# A nanobody against the helix and strand surface of Migration and invasion enhancer 1

A methionine on a helix, its greasy side chain set among charged and polar neighbours, is the most distinctive residue of this site on Migration and invasion enhancer 1 from Tephritidae. The binder is a 122-residue nanobody, numbered sequentially along its chain rather than by an antibody scheme. All structures and binding effects here are computed, not measured, and may be mistaken.

Target sequence: MENLNKISTAMGKSIQVDVEHCGLCAAHARQCRSLQKYIMNEQPDTDLVCRAGRRGSFEVVINGMLVHSKLQTQAFPSQDDILQRVKNVQAGLPPNYIKAENICTLM

Starting nanobody: QVQLVESGGGSVQAGGSLRLSCAASGSISNLAYTGWYRQAPGKQRELVAAIFSDGDTYYADFVKGRFTISRDNAKNTVYLQMNSLKPEDTAVYYCKAIVLSRGNGRYRDVYWGQGTQVTVSS

The methionine is the target's Met40, accompanied on the helical side by Arg33, Gln36, Lys37 and Asn41. The nanobody meets these mainly with CDR2, while CDR3 reaches strand residues including Asp18, Asp47, Val49 and Arg51. Each trial is compared with the template, the best design so far. All mutations are in the nanobody.

## The helical face and its margins

Trial 1 combines Tyr33→Val and Tyr107→Leu, which on a quick computational pass seem to hurt binding badly. In the template, Tyr33 of CDR1 rests against the target's Met40, and Tyr107 of CDR3 only grazes the target's Arg51. The variant cannot be placed reliably, so its new contacts are unknown and neither mutation can be singled out.

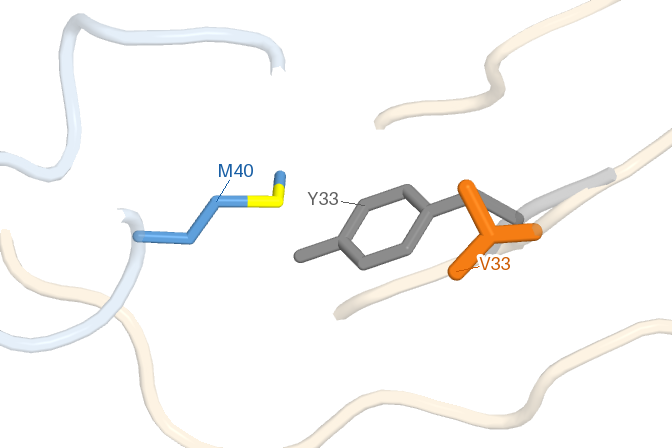
Tyr33→Val near target Met40, laid onto the template's pose, with the old side chain gray, the new one orange and target residues blue. These views use one predicted model apiece and draw its polar contacts as dashes; the text follows the consensus of the predictions, so the two can differ.

In trial 2, our model estimates that Asp56→Tyr and Thr57→Trp greatly diminish binding. Both CDR2 residues engage the target's Lys37, Asp56 by a salt bridge and Thr57 by a backbone hydrogen bond. No dependable pose emerges, perhaps because bulky aromatics replace compact residues and the lysine loses its countercharge.

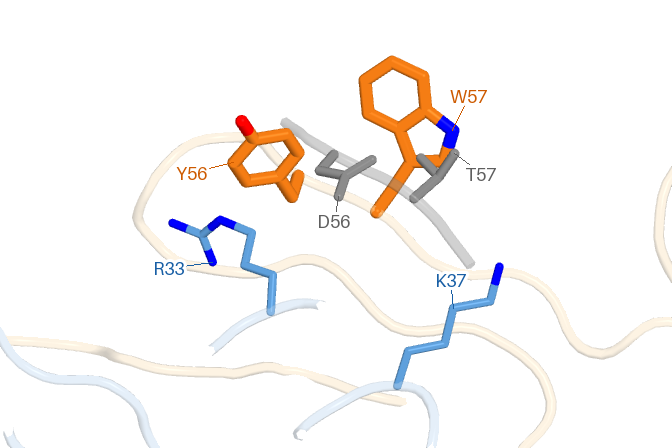
Asp56→Tyr and Thr57→Trp with target Arg33 and Lys37.

The trial 3 variant, Asp54→Glu with Ile98→Leu, gives a large predicted affinity loss. Asp54 forms a salt bridge with the target's Arg33, and Ile98 lies against the target's Asp47. Charge and hydrophobicity are preserved, yet the pose is uncertain, suggesting that length or branching matters at one position or both.

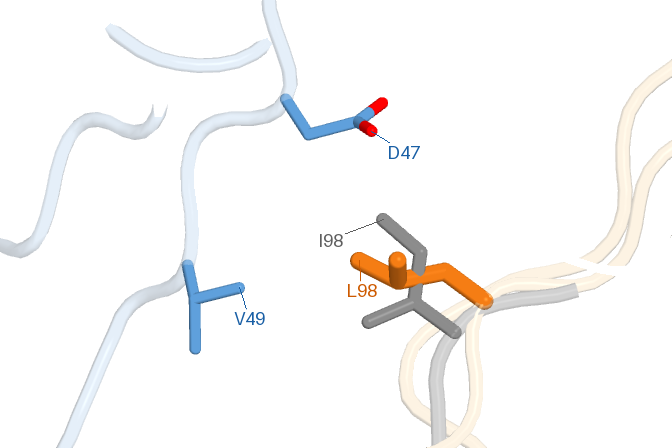
Ile98→Leu with target Asp47 and Val49.

Trial 4 introduces Phe52→Leu and Gly105→Met, and binding is expected to suffer severely. The Phe52 ring covers the target's Arg33, Gln36 and Lys37, while the Gly105 backbone hydrogen-bonds to its Arg51. Leucine offers less flat surface and methionine restricts a flexible backbone, either of which could explain the unsettled pose.

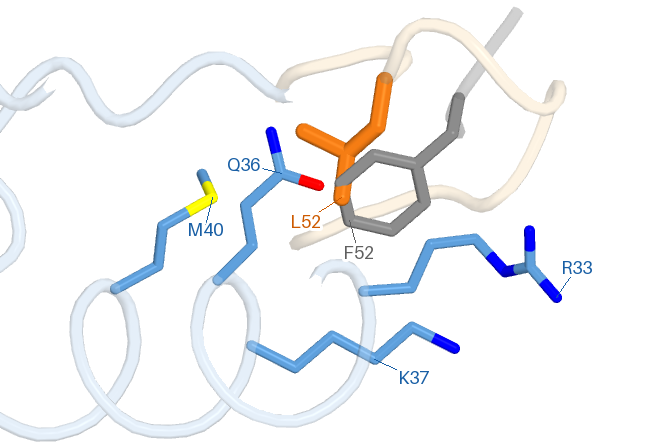
Phe52→Leu with target Arg33, Gln36, Lys37 and Met40.

## The strands and the Arg33 end of the helix

For trial 5, the model estimates that Ser53→Arg and Arg108→Ile sharply weaken binding, leaving no reliable pose. Ser53 only brushes the target's Arg33. Arg108 is deeply engaged with the target: it lies on Gln16 and Val49, hydrogen-bonds to the backbone of Val17 and Asp47, and pairs with Asp18, despite a like charge nearby at Arg51. Isoleucine cannot supply those polar bonds, and the new Arg53 may also repel the target's Arg33.

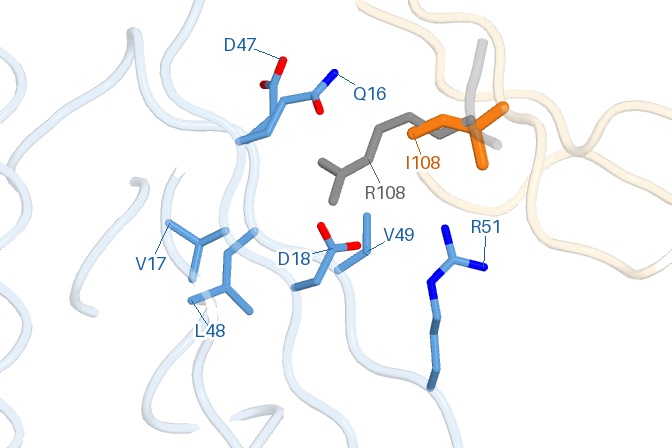
Arg108→Ile, laid onto the template's pose, with target Gln16, Val17, Asp18, Asp47, Leu48, Val49 and Arg51.

Tyr33→Ala with Ser53→His, trial 6, brings a steep drop in predicted affinity. Alanine removes the ring that meets the target's Met40, and histidine adds bulk beside the target's Arg33. With the pose unresolved, the contacts do not show which matters.

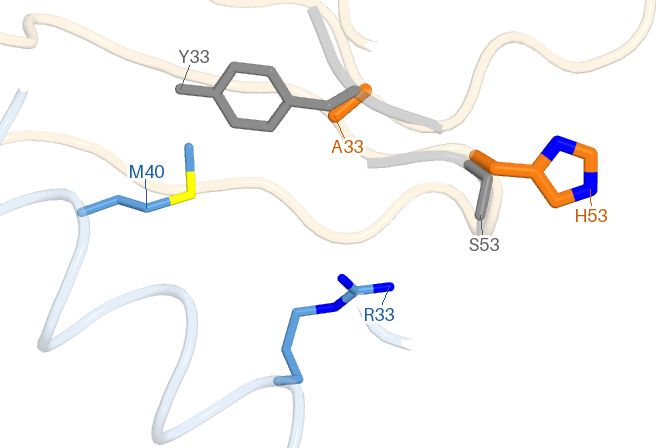
Tyr33→Ala and Ser53→His, laid onto the template's pose, with target Arg33 and Met40.

In trial 7, Asp54→Asn and Leu100→Phe seem, by computation, very harmful to binding. Asparagine keeps the size of Asp54 but lacks the charge that pairs with the target's Arg33. Phenylalanine may also be too large where Leu100 meets the target's Val49. The variant finds no trustworthy placement.

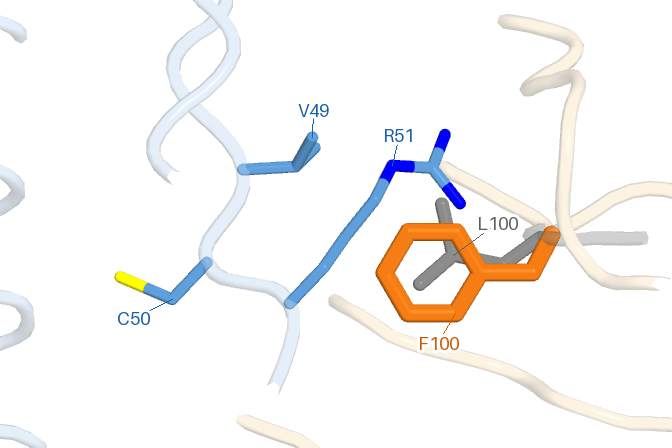
Leu100→Phe, laid onto the template's pose, with target Val49, Cys50 and Arg51.

The model estimates that trial 8, Lys96→His with Arg108→Leu, greatly reduces binding. Lys96 forms a salt bridge with the target's Asp47, as Arg108 does with its Asp18. Histidine is mostly neutral and leucine is nonpolar, so the uncertain pose plausibly reflects acidic residues left without partners.

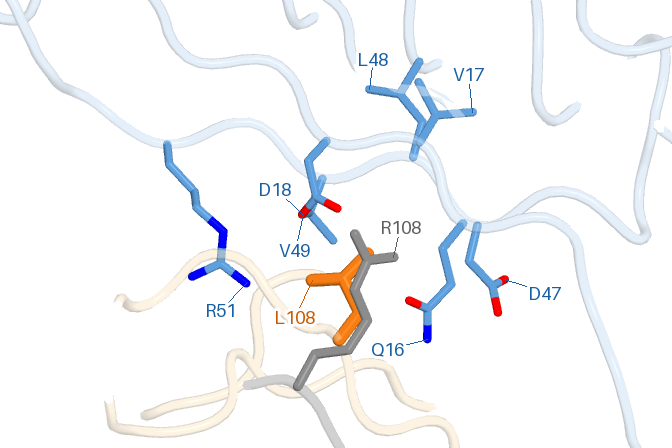
Arg108→Leu, laid onto the template's pose, with target Gln16, Val17, Asp18, Asp47, Leu48, Val49 and Arg51.

Trial 9 pairs Asp54→Asn with Ile98→Phe, for a large predicted affinity loss. The charge facing the target's Arg33 disappears again, and a ring replaces the isoleucine against its Asp47. No clear pose results. Sharing Asn54 with trial 7 casts suspicion on that mutation without isolating it.

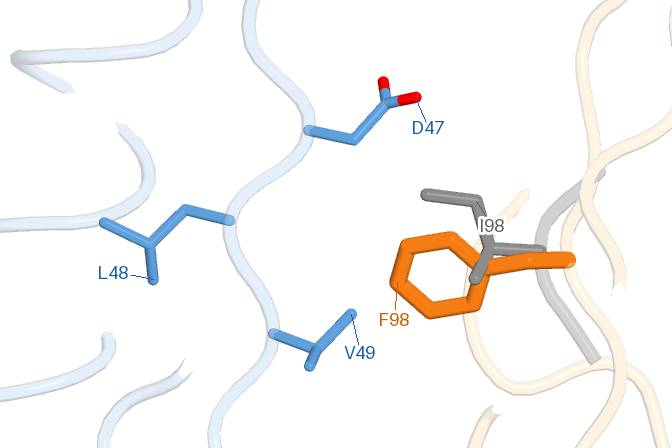
Ile98→Phe, laid onto the template's pose, with target Asp47, Leu48 and Val49.

## CDR2 along the Met40 helix

A computed pass on trial 10, Phe52→Trp with Val110→Ala, suggests much weaker binding and no settled pose. Val110 has only slight contact with the target's Asp47. Position 52 is more central, and tryptophan may be too wide for the surface formed by the target's Arg33, Gln36 and Lys37.

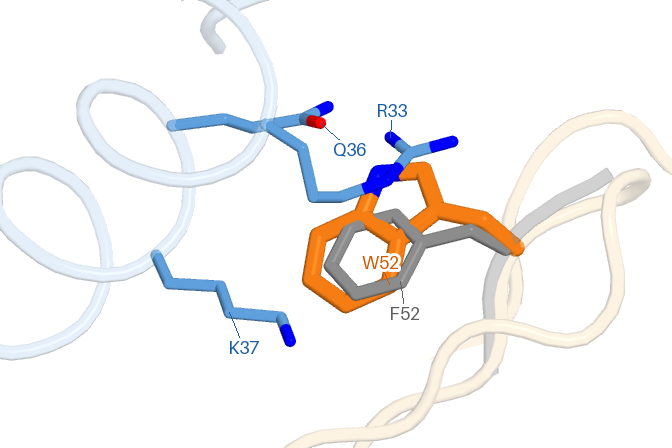
Phe52→Trp, laid onto the template's pose, with target Arg33, Gln36 and Lys37.

In trial 11, our model estimates that Tyr58→Asn and Gly103→Arg greatly boost binding. Tyr58 lies against the target's Lys37 and Asn41 and hydrogen-bonds to the latter. Asn58 keeps that bond and the Lys37 contact, and also reaches the target's Met40, while the nanobody's framework Leu47 now meets Asn41. The smaller side chain may let the helix sit closer. Position 103 has no steady target contact before or after, though an indirect contribution remains possible. Both mutations enter the template.

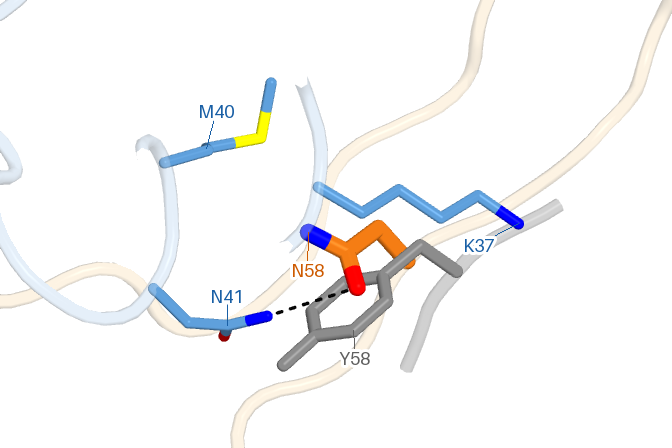
Tyr58→Asn with target Lys37, Met40 and Asn41.

The trial 12 variant, Tyr33→Arg with Asp54→Lys, shows a large predicted affinity loss against this new template. One positive charge replaces the ring on the target's Met40, and another replaces the acid paired with the target's Arg33. Repulsion from the basic helix is a likely reason that no pose is well supported.

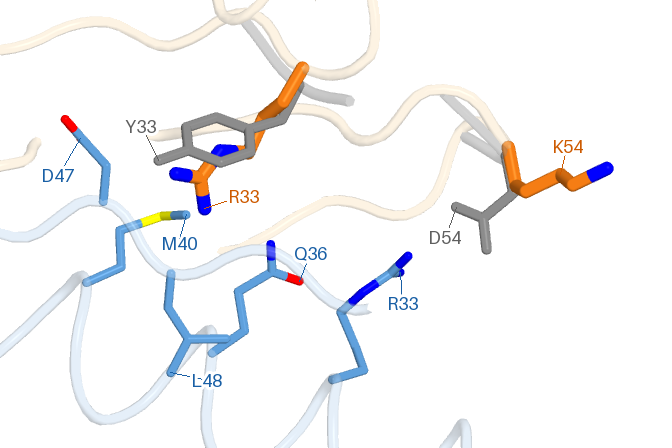
Tyr33→Arg and Asp54→Lys, laid onto the template's pose, with target Arg33, Gln36, Met40, Asp47 and Leu48.

## The helix contacts and the Arg51 edge

Trial 13 makes Phe52→Tyr and Tyr107→Asp, which seem binding-neutral in the prediction. Tyr52 covers the target's Arg33, Gln36, Lys37 and Met40, as Phe52 does in the current template, so the hydroxyl appears tolerated. Asp107 turns a glancing contact with the target's Arg51 into a backbone hydrogen bond, without a salt bridge. Opposing effects could cancel, and the template is unchanged.

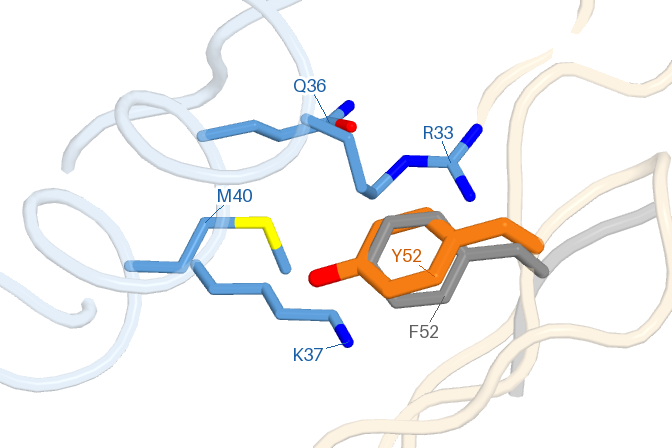
Phe52→Tyr with target Arg33, Gln36, Lys37 and Met40.

For trial 14, the model estimates that Thr57→Arg and Tyr107→Phe strongly diminish binding, and the pose becomes unreliable. Thr57 bonds to the target's Lys37 through its backbone, but arginine could still bring unwelcome positive charge near that lysine. Position 107, at the fringe by the target's Arg51, loses only a hydroxyl.

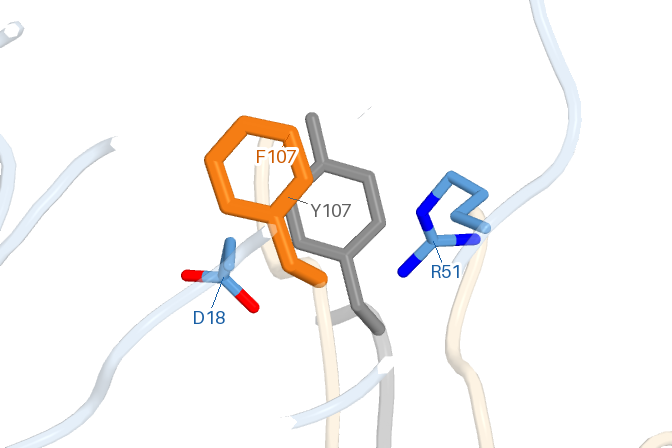
Tyr107→Phe with target Asp18 and Arg51.

Phe52→Leu with Tyr107→Val, trial 15, gives a large predicted affinity loss and no firm placement. As in trial 4, the ring spanning the target's helix is removed, which hints that leucine is a poor substitute. The valine near the target's Arg51 may contribute too.

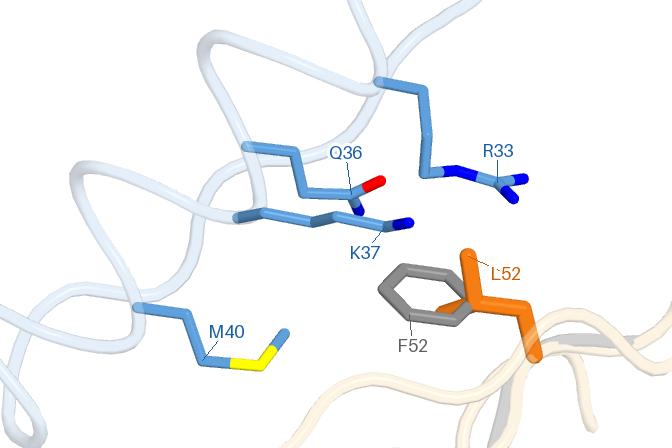
Phe52→Leu, laid onto the template's pose, with target Arg33, Gln36, Lys37 and Met40.

In trial 16, Asp54→Trp and Asn58→Tyr seem in the computation to hurt binding severely. Tryptophan cannot form the salt bridge to the target's Arg33, and tyrosine restores the starting bulk beside its Lys37 and Asn41. The pose is uncertain here but well defined in the starting design with Tyr58, so Trp54 is the stronger suspect.

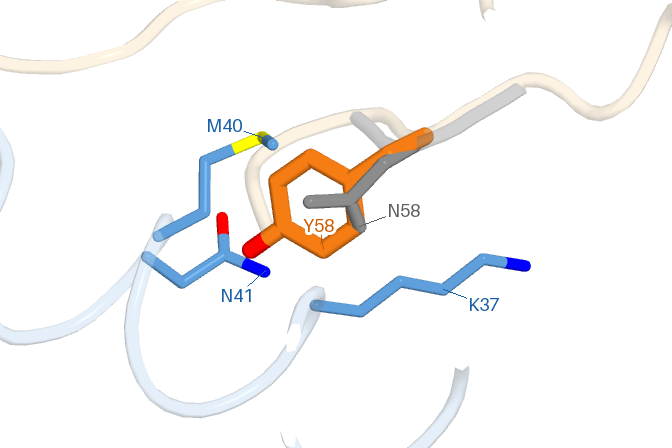
Asn58→Tyr, laid onto the template's pose, with target Lys37, Met40 and Asn41.

Our model estimates that trial 17, Asp56→Gln with Tyr107→Trp, markedly lowers binding, with no dependable pose. In this template, Asp56 bridges to both Arg33 and Lys37 of the target, which neutral glutamine cannot do. Tryptophan meanwhile adds bulk near the target's Arg51.

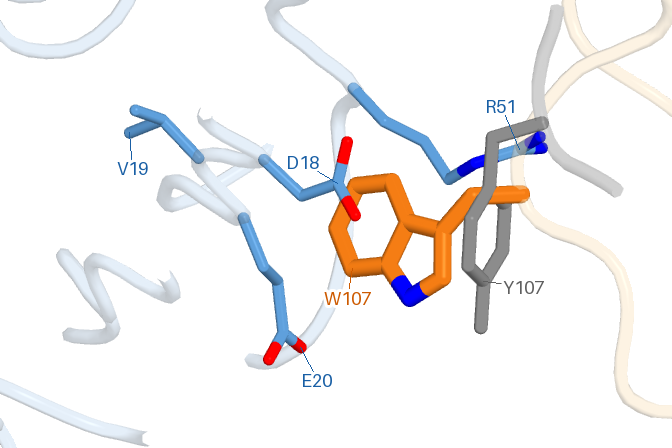
Tyr107→Trp with target Asp18, Val19, Glu20 and Arg51.

The trial 18 variant, Tyr33→Val with Tyr107→Gly, gives a clear predicted affinity gain. Val33 retains only a light touch on the target's Met40, while Gly107 gains a backbone hydrogen bond to its Arg51, possibly helped by glycine's flexibility. Val33 also appears in trial 1, so its fate seems to depend on the residue at 107 or on the changed template. Both mutations are carried forward.

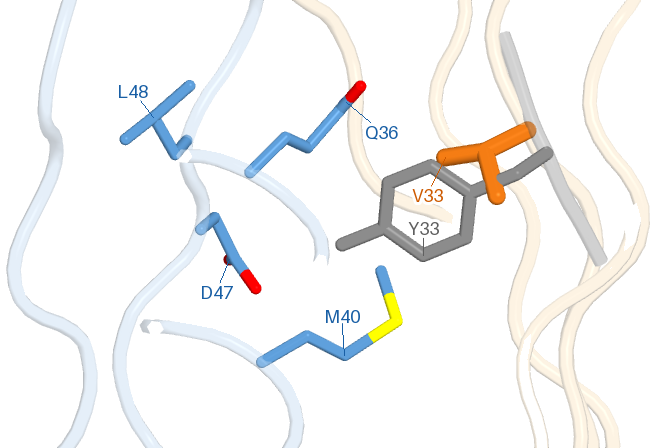
Tyr33→Val with target Gln36, Met40, Asp47 and Leu48.

## The assembled interface

The best design is the trial 18 variant, carrying Tyr33→Val, Tyr58→Asn, Gly103→Arg and Tyr107→Gly. It is predicted to bind far better than the start, with a well-defined interface.

Final nanobody: QVQLVESGGGSVQAGGSLRLSCAASGSISNLAVTGWYRQAPGKQRELVAAIFSDGDTNYADFVKGRFTISRDNAKNTVYLQMNSLKPEDTAVYYCKAIVLSRRNGRGRDVYWGQGTQVTVSS

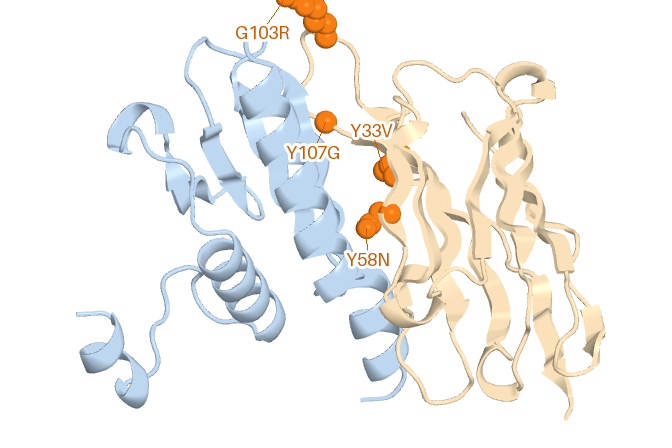
The final complex, with the target pale blue, the nanobody pale orange and the side chains that differ from the start as orange spheres.

## What the target wants

Because every trial changes two residues, preferences at single positions are inferences. On the helix, the predictions favor aspartates at nanobody positions 54 and 56 facing the target's Arg33 and Lys37, a phenylalanine or tyrosine at 52, and Thr57 with its backbone bond to Lys37. A compact asparagine at 58 suits the target's Asn41. The nanobody's Leu47, Ala50, Phe52 and Asn58 together cover the target's Met40, apparently making a ring at position 33 dispensable, and framework Tyr37 rests on the target's Pro44.

On the strands, they favor Lys96 and Arg108 opposite the target's Asp47 and Asp18, with aliphatic Ile98 and Leu100 against its Asp47 and Val49. The target's Arg51 is held by the backbone of nanobody residues 106 and 107, with glycine at 107 in the best design.

The predictions disfavor neutralizing the charged anchors, lengthening Asp54, adding positive charge or bulk along CDR2, placing leucine or tryptophan at 52, and substituting hydrophobic side chains at 107.